Nanobody mutations against a DUF2171 domain-containing protein

The target is a DUF2171 domain-containing protein from Alphaproteobacteria.

Target sequence: MVDFAKIKKNAEIIGADGVHVGTVDQIEPHRIRLKKEGTAPRQNHYISVGLIADIENGTVRLSANADVAVTLED

Starting nanobody, numbered sequentially along the chain: QVQLVESGGGLAQAGGSLRLSCAASGRTDILNIMAWFRQPPGKEREFVAAGELRSGNTYYADSVKGRFTISRDNAKNTVYLQMNSLKPEDTAVYYCAAIRHLSSNLFDYKRYWGQGTQVTVSS

Backbone model:
């Protein structure tokens, strides 16, 4: 089981394929809220904690490729 | 354009098994992913399992890994969730979801939802 206490605000999140997903804004019990990117973000995006595979040197790696993982948000 | 109907829910005892089905109809050719989510009583909906329709890759929440298996019957446009070693914590309404990507933008996707099927696991 991944130690959620190691996940820091501003940590990068990458898919299993190494593709950038986003950065951590807030850790909620069941999901991670991503920072809004760009000058006019329109909605919050989340990543399910069930998709966290590892925390590598402060980076959160997911178990699914980026384009899959983002569609499975809680 | 896509309709999903879940079935197979019901009452199980701890340690038991259930198999959920999700029948997809309509424009199923545009779908990329089929997935299961669940909503426990008084809690928010959470990811359970997913399968990519083209590659066959599957993904599981840690809480169900090793106990639940997602599979597919292409001839019937049906996705299954085999749930073994059930625990009271698995009690929830289980929802089937079908997902399509709308563009190359990661966050540009659409999810279609079924109506849900109740699973209750007693100790």
């Amino acid at each position: 089981m991944v130690d959620f206490a190691k996940i820091k605000k501003n940590a990068e999140i990458i898919g299993a394929d190494g593709v950038h997903v986003g950065t951590v804004d807030q850790i909620e019990p069941h999901r991670i809220r991503l920072k809004k990117e760009g000058t006019a973000p329109r909605q919050n995006h989340y990543i399910s904690v069930g998709l966290i595979a590892d925390i590598e040197n402060g980076t959160v790696r997911l178990s699914a490729n980026a384009d899959v993982a983002v569609t499975l948000e809680d | 354009q896509v309709q999903l109907v879940e079935s197979g829910g019901g009452l199980a005892q701890a340690g038991g098994s259930l198999r959920l089905s999700c029948a997809a109809s309509g424009r199923t050719d545009i779908l990329n992913i089929m997935a299961w989510f669940r909503q426990p009583p008084g809690k928010e909906r959470e990811f359970v399992a997913a399968g990519e329709l083209r590659s066959g890759n599957t993904y599981y929440a840690d809480s169900v890994k090793g106990r639940f298996t997602i599979s597919r019957d292409n001839a019937k446009n049906t996705v299954y969730l085999q749930m073994n070693s059930l625990k009271p914590e698995d009690t929830a309404v289980y929802y089937c979801a079908a997902i399509r990507h709308l563009s190359s933008n990661l966050f540009d996707y659409k999810r279609y939802w079924g109506q849900g099927t109740q699973v209750t696991v007693s100790s």

Every gain, loss and tie described here, like every structure, is a computed estimate rather than a measurement.

1. Problem: In the starting design, our first reference, the binder's Y59 in CDR2 rests against the target's A64 and V68. What does Y59D do?

Solution: The mutant is less likely to bind, by the model. Aspartate still touches A64 but no longer reaches V68. A short, charged side chain is probably a poor cover for this nonpolar surface. Y59 stays.

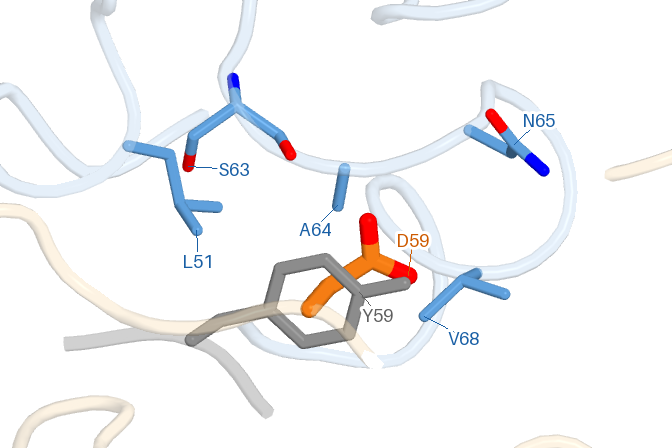
Y59D beside target L51, S63, A64, N65 and V68, with the old side chain gray, the new one orange and target residues blue. Throughout, dashed lines are the polar contacts of just the one model drawn; the discussion ignores those that don't recur across predictions.

2. Problem: The binder's R111, in CDR3, hydrogen-bonds to the backbone of target T71 and E73 and lies against E73. How does R111D fare?

Solution: It comes out behind in the prediction. D111 makes no lasting contact, the nanobody sits differently, and binder H101 loses its hydrogen bond to the target's D67 backbone. Aspartate cannot donate hydrogen bonds as arginine does, and acidic E73 may repel it. The reference is unchanged.

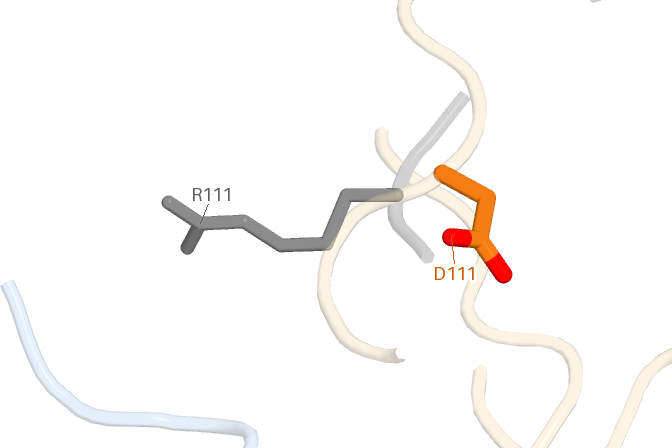
R111D, with the old binder superimposed on the new pose and no target residue near enough to draw.

3. Problem: Also in CDR3, binder Y109 lies across target V70, T71 and E73, with hydrogen bonds to E73 and the V70 backbone. What follows from Y109A?

Solution: By the model, binding becomes less likely. Alanine touches only T71 and forms no hydrogen bond, while binder F47 loses its backbone hydrogen bond with target D74. Tyrosine's broad ring and polar tip both seem useful here, and the reference keeps it.

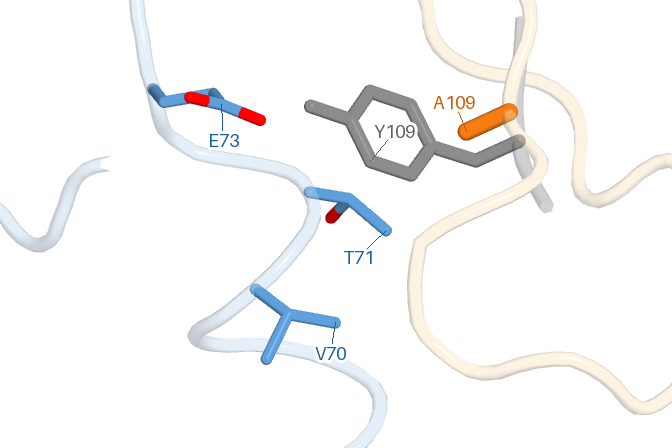
Y109A with target V70, T71 and E73.

4. Problem: Return to binder Y59 and its contacts with target A64 and V68. What happens with Y59I?

Solution: The prediction is about level with the reference. Isoleucine keeps A64 and gives up V68, while binder D62 gains a backbone-to-backbone hydrogen bond with target G50. That gain may offset the loss of the ring in this design. The mutation is not carried forward.

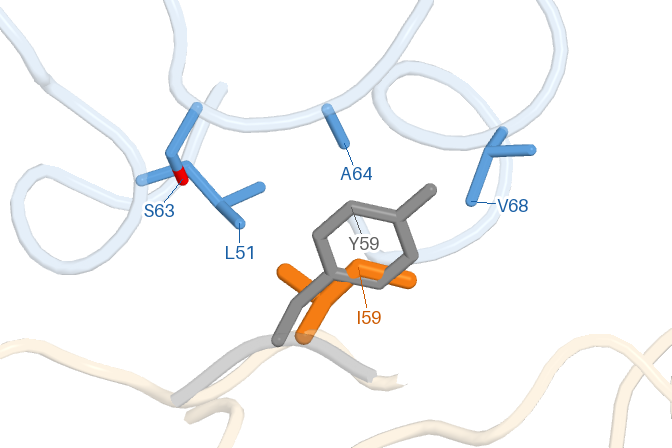
Y59I with target L51, S63, A64 and V68.

5. Problem: The binder's I33, in CDR1, leans on V68 in a target helix. What is the effect of I33V, which removes one carbon?

Solution: This mutant is more likely to bind, by the model. Valine still meets V68, and the binder's framework K65 now touches target G50. The smaller side chain may let the two surfaces settle together more comfortably. The I33V mutant becomes the reference.

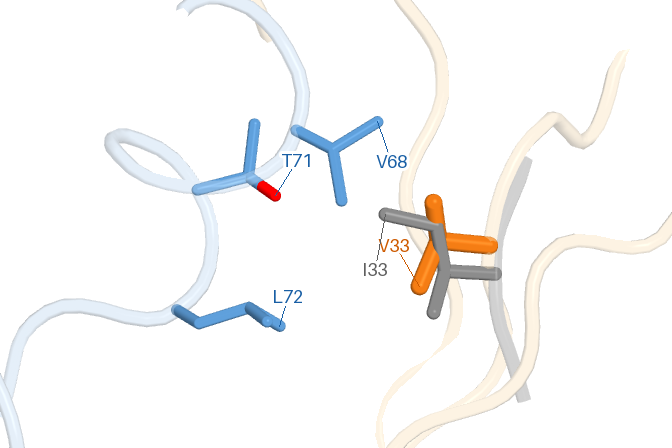
I33V with target V68, T71 and L72.

6. Problem: In the new reference, binder R111 still hydrogen-bonds to the backbone of target T71 and E73. How does R111N compare?

Solution: It falls far behind in the prediction. Asparagine only grazes T71, and the hydrogen bonds are gone. Its amide can act as a donor, but the side chain is probably too short to reach these backbone groups. R111 stays.

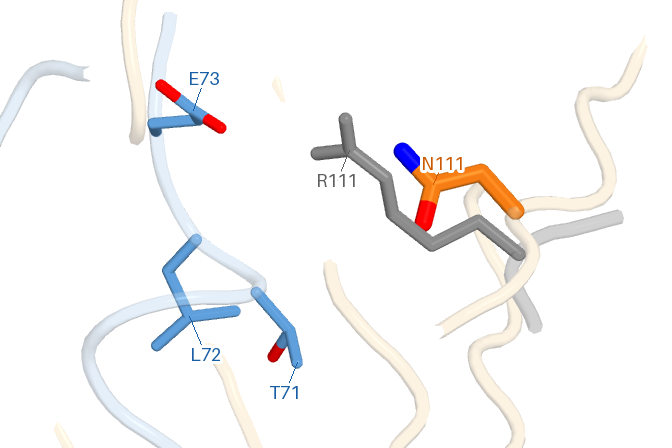
R111N with target T71, L72 and E73.

7. Problem: Binder Y109 now covers target V70 and T71 and hydrogen-bonds to the V70 backbone. What does Y109V do?

Solution: The model makes this mutant much less likely to bind. Valine scarcely reaches T71. Binder R111 picks up a hydrogen bond to the V70 backbone, but binder V33 parts from target V68. As with alanine, a small nonpolar side chain appears unable to span the gap that tyrosine fills. The reference stands.

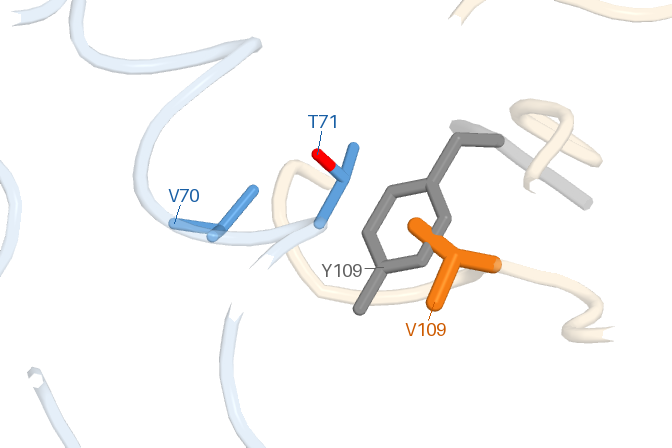
Y109V with target V70 and T71.

8. Problem: The binder's L106, in CDR3, sits against the target's helical residues A66, D67 and V70. What comes of replacing it with its isomer, L106I?

Solution: The mutant comes out ahead in the prediction. Isoleucine touches the same residues, and elsewhere binder F47 loses contact with target S48, so the contacts do not explain the gain. Branching closer to the backbone may fit the helix better or steady the loop. The reference now carries I33V and L106I.

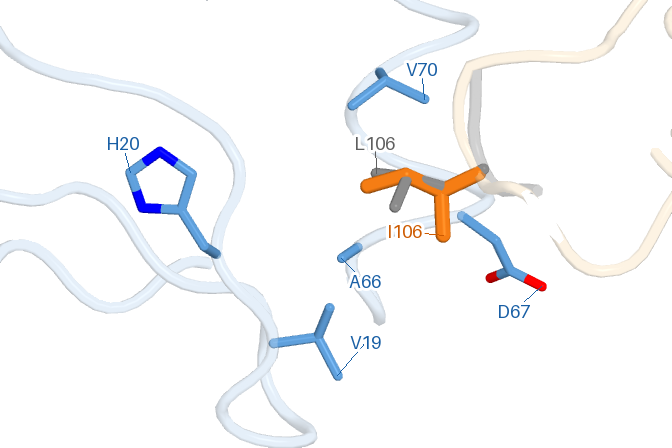
L106I with target V19, H20, A66, D67 and V70.

9. Problem: Binder R111 continues to hydrogen-bond to the backbone of target T71 and E73. What is the result of R111K, which keeps the positive charge?

Solution: Binding is less likely, by the model. Lysine makes hydrogen bonds to the same residues, and binder R45 gains a salt bridge with target D74. However, binder F47 loses its backbone bond with D74, and binder D62 leaves target H30 and V49. Arginine's flat, branched tip may hold a geometry that lysine cannot, so R111 remains.

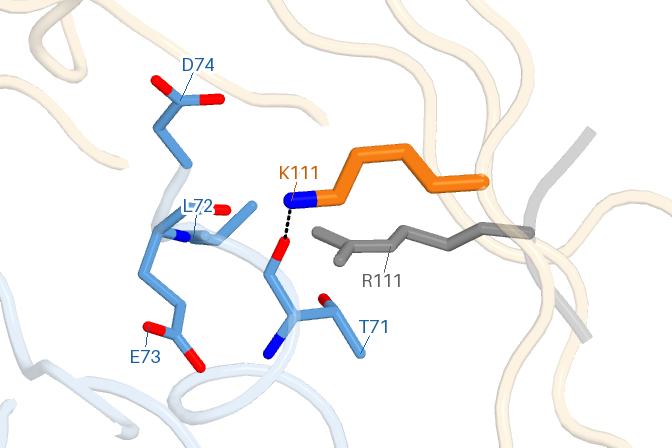
R111K with target T71, L72, E73 and D74.

10. Problem: In the current reference, binder Y59 has a different footing, against target L51, S63 and A64. How does Y59N fare?

Solution: The prediction puts it behind. Asparagine keeps these neighbors and adds a hydrogen bond to S63, yet binder D62 loses target H30 and V49, and the F47 bond with target D74 disappears. The added hydrogen bond apparently cannot replace the ring's broad surface. Y59 is retained.

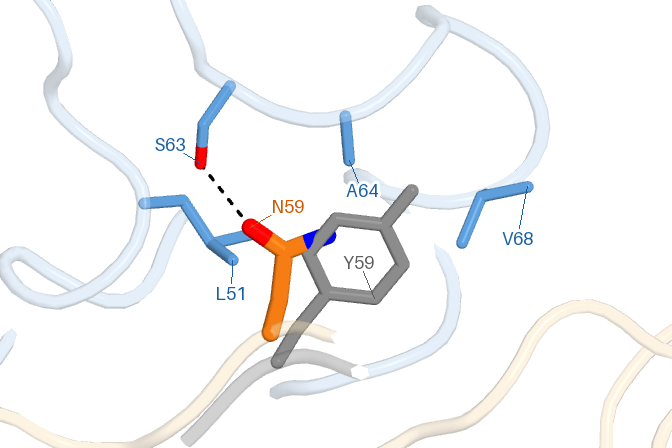
Y59N with target L51, S63, A64 and V68.

11. Problem: With binder Y59 lying against target L51, S63 and A64, what does Y59I do in this reference?

Solution: This time it comes out far behind in the prediction. Isoleucine holds only A64. Nearby, binder D62 loses target H30 and V49, and binder K65 loses its hydrogen bond to the target's G50 backbone. The mutation was neutral in mutant 4, so the ring seems to matter more now that it and its neighbors engage this patch. The reference is unchanged.

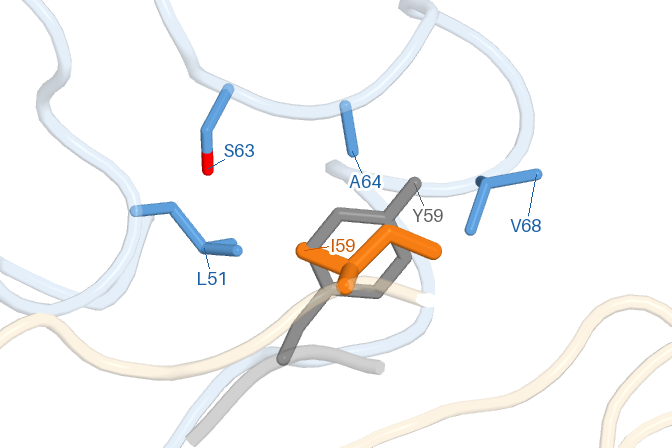
Y59I in the later reference, with target L51, S63, A64 and V68.

12. Problem: Binder R111 reaches the backbone of target T71 and E73 with its hydrogen bonds. What happens with R111Q, an uncharged donor longer than asparagine?

Solution: The mutant is far less likely to bind, by the model. Glutamine preserves those hydrogen bonds, although binder F47, Y59 and D62 lose their links to target D74, L51 and H30, respectively. Taken with lysine, this suggests that the bonds alone are not enough, and that arginine's charge and shape both count near the target's acidic end. R111 stays.

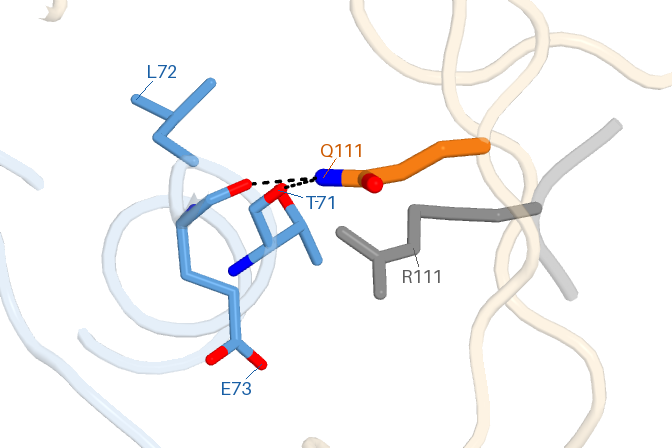
R111Q with target T71, L72 and E73.

13. Problem: Consider Y59D again, now that the binder's tyrosine touches target L51, S63 and A64. How does it compare?

Solution: In the prediction it trails by a wide margin. Aspartate hydrogen-bonds to S63 and touches A64 but loses L51. The nanobody moves on the target, and the salt bridge from binder E44 to target R31 breaks. As in mutant 1, a short acidic group seems ill suited to this largely nonpolar patch. The reference keeps Y59.

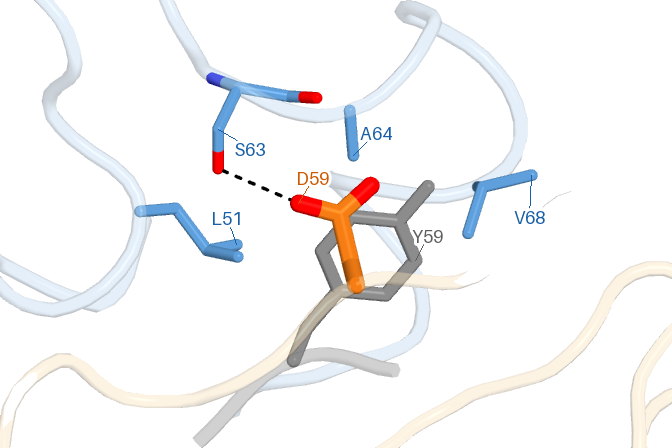
Y59D in the later reference, with target L51, S63, A64 and V68.

14. Problem: Binder V33 rests on target V68. What does V33I, a return to the starting residue, do alongside I106?

Solution: It is less likely to bind, by the model. Isoleucine still touches V68, but binder Y59 loses target S63, and the hydrogen bonds from binder F47 to target D74 and binder D62 to target H30 go too. This agrees with mutant 5: the extra carbon may disturb how the binder sits. V33 stays.

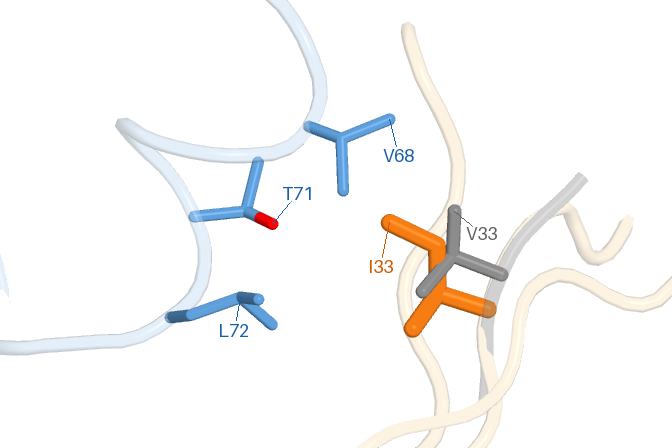
V33I with target V68, T71 and L72.

15. Problem: At the same contact between binder V33 and target V68, what is the effect of V33L?

Solution: Leucine comes out behind in the prediction. It also meets V68, while binder D62 comes away from target H30 and V49. Since both larger side chains fare worse than valine despite their different branching, size is the likelier cause. The reference stands.

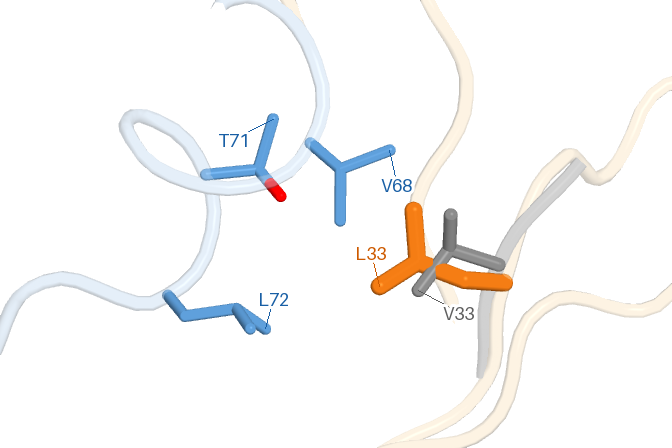
V33L with target V68, T71 and L72.

16. Problem: The binder's A35, in CDR1, only brushes target L72. How does A35I fare?

Solution: By the model, the mutant is less likely to bind. Isoleucine does make firm contact with L72, but binder F47, Y59 and D62 lose their links to target D74, S63 and H30, respectively. Binder F37, F47 and A50 already surround L72, so added bulk may crowd the site. A35 is kept.

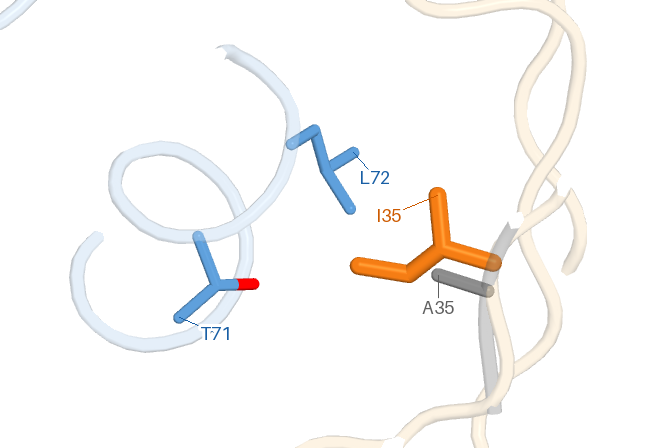
A35I with target T71 and L72.

17. Problem: Binder I99, in CDR3, lies against target T71. What follows from I99Q?

Solution: The prediction places it far behind. Glutamine still touches T71 but forms no hydrogen bond with it, and binder F47, Y59 and D62 lose their links to target D74, L51 and H30, respectively. A flexible polar group left without a partner is probably a costly substitute for a compact nonpolar one. I99 stays.

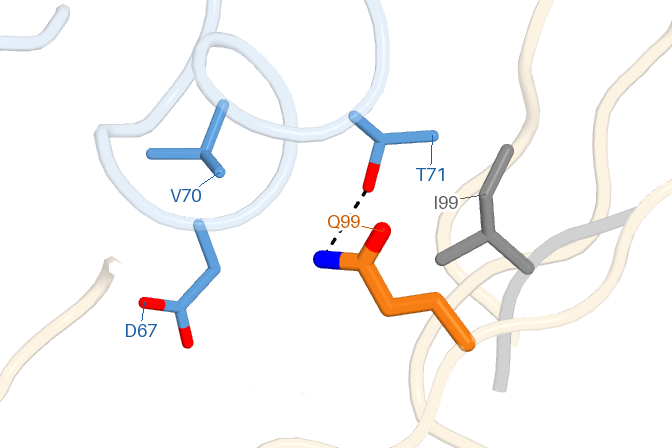
I99Q with target D67, V70 and T71.

The best design overall is mutant 8, which carries I33V and L106I. It comes out far ahead of the starting design in the prediction, with a confidently modelled interface.

Final sequence: QVQLVESGGGLAQAGGSLRLSCAASGRTDILNVMAWFRQPPGKEREFVAAGELRSGNTYYADSVKGRFTISRDNAKNTVYLQMNSLKPEDTAVYYCAAIRHLSSNIFDYKRYWGQGTQVTVSS

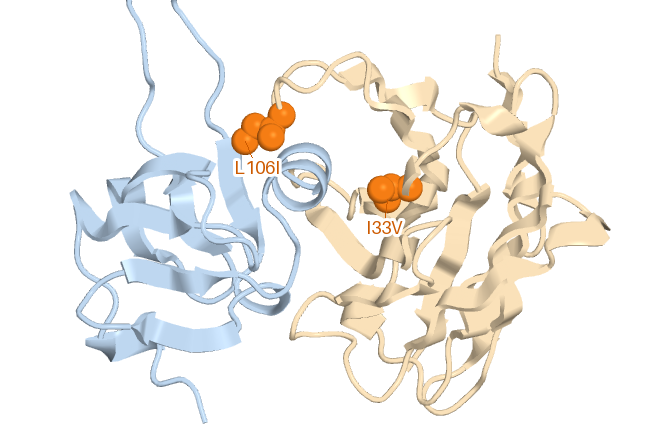
The whole final complex, with the target pale blue, the binder pale orange and the side chains that differ from the start shown as orange spheres.

What the predictions favor against this target is close, mostly nonpolar coverage of its helical stretch from A66 to L72, together with hydrogen bonds to its backbone. On the binder, that means a small valine at 33 against target V68, isoleucine at 106 against A66, D67 and V70, and a nonpolar side chain such as isoleucine at 99 against T71. Position 35 does better as alanine, leaving target L72 to binder F37, F47 and A50, which were not varied.

The predictions also favor three large binder residues: Y109 across target V70 and T71, R111 at the backbone of T71 and E73, and Y59 over L51, S63 and A64. No replacement tried improves on any of them. Avoid shortening these side chains, adding bulk at 33 or 35, or making 59 or 99 an amide or 59 or 111 an acid. Finally, judge each mutation across the whole interface, because a new local contact often comes with losses elsewhere, notably the hydrogen bonds from binder F47 to target D74 and from binder D62 to target H30.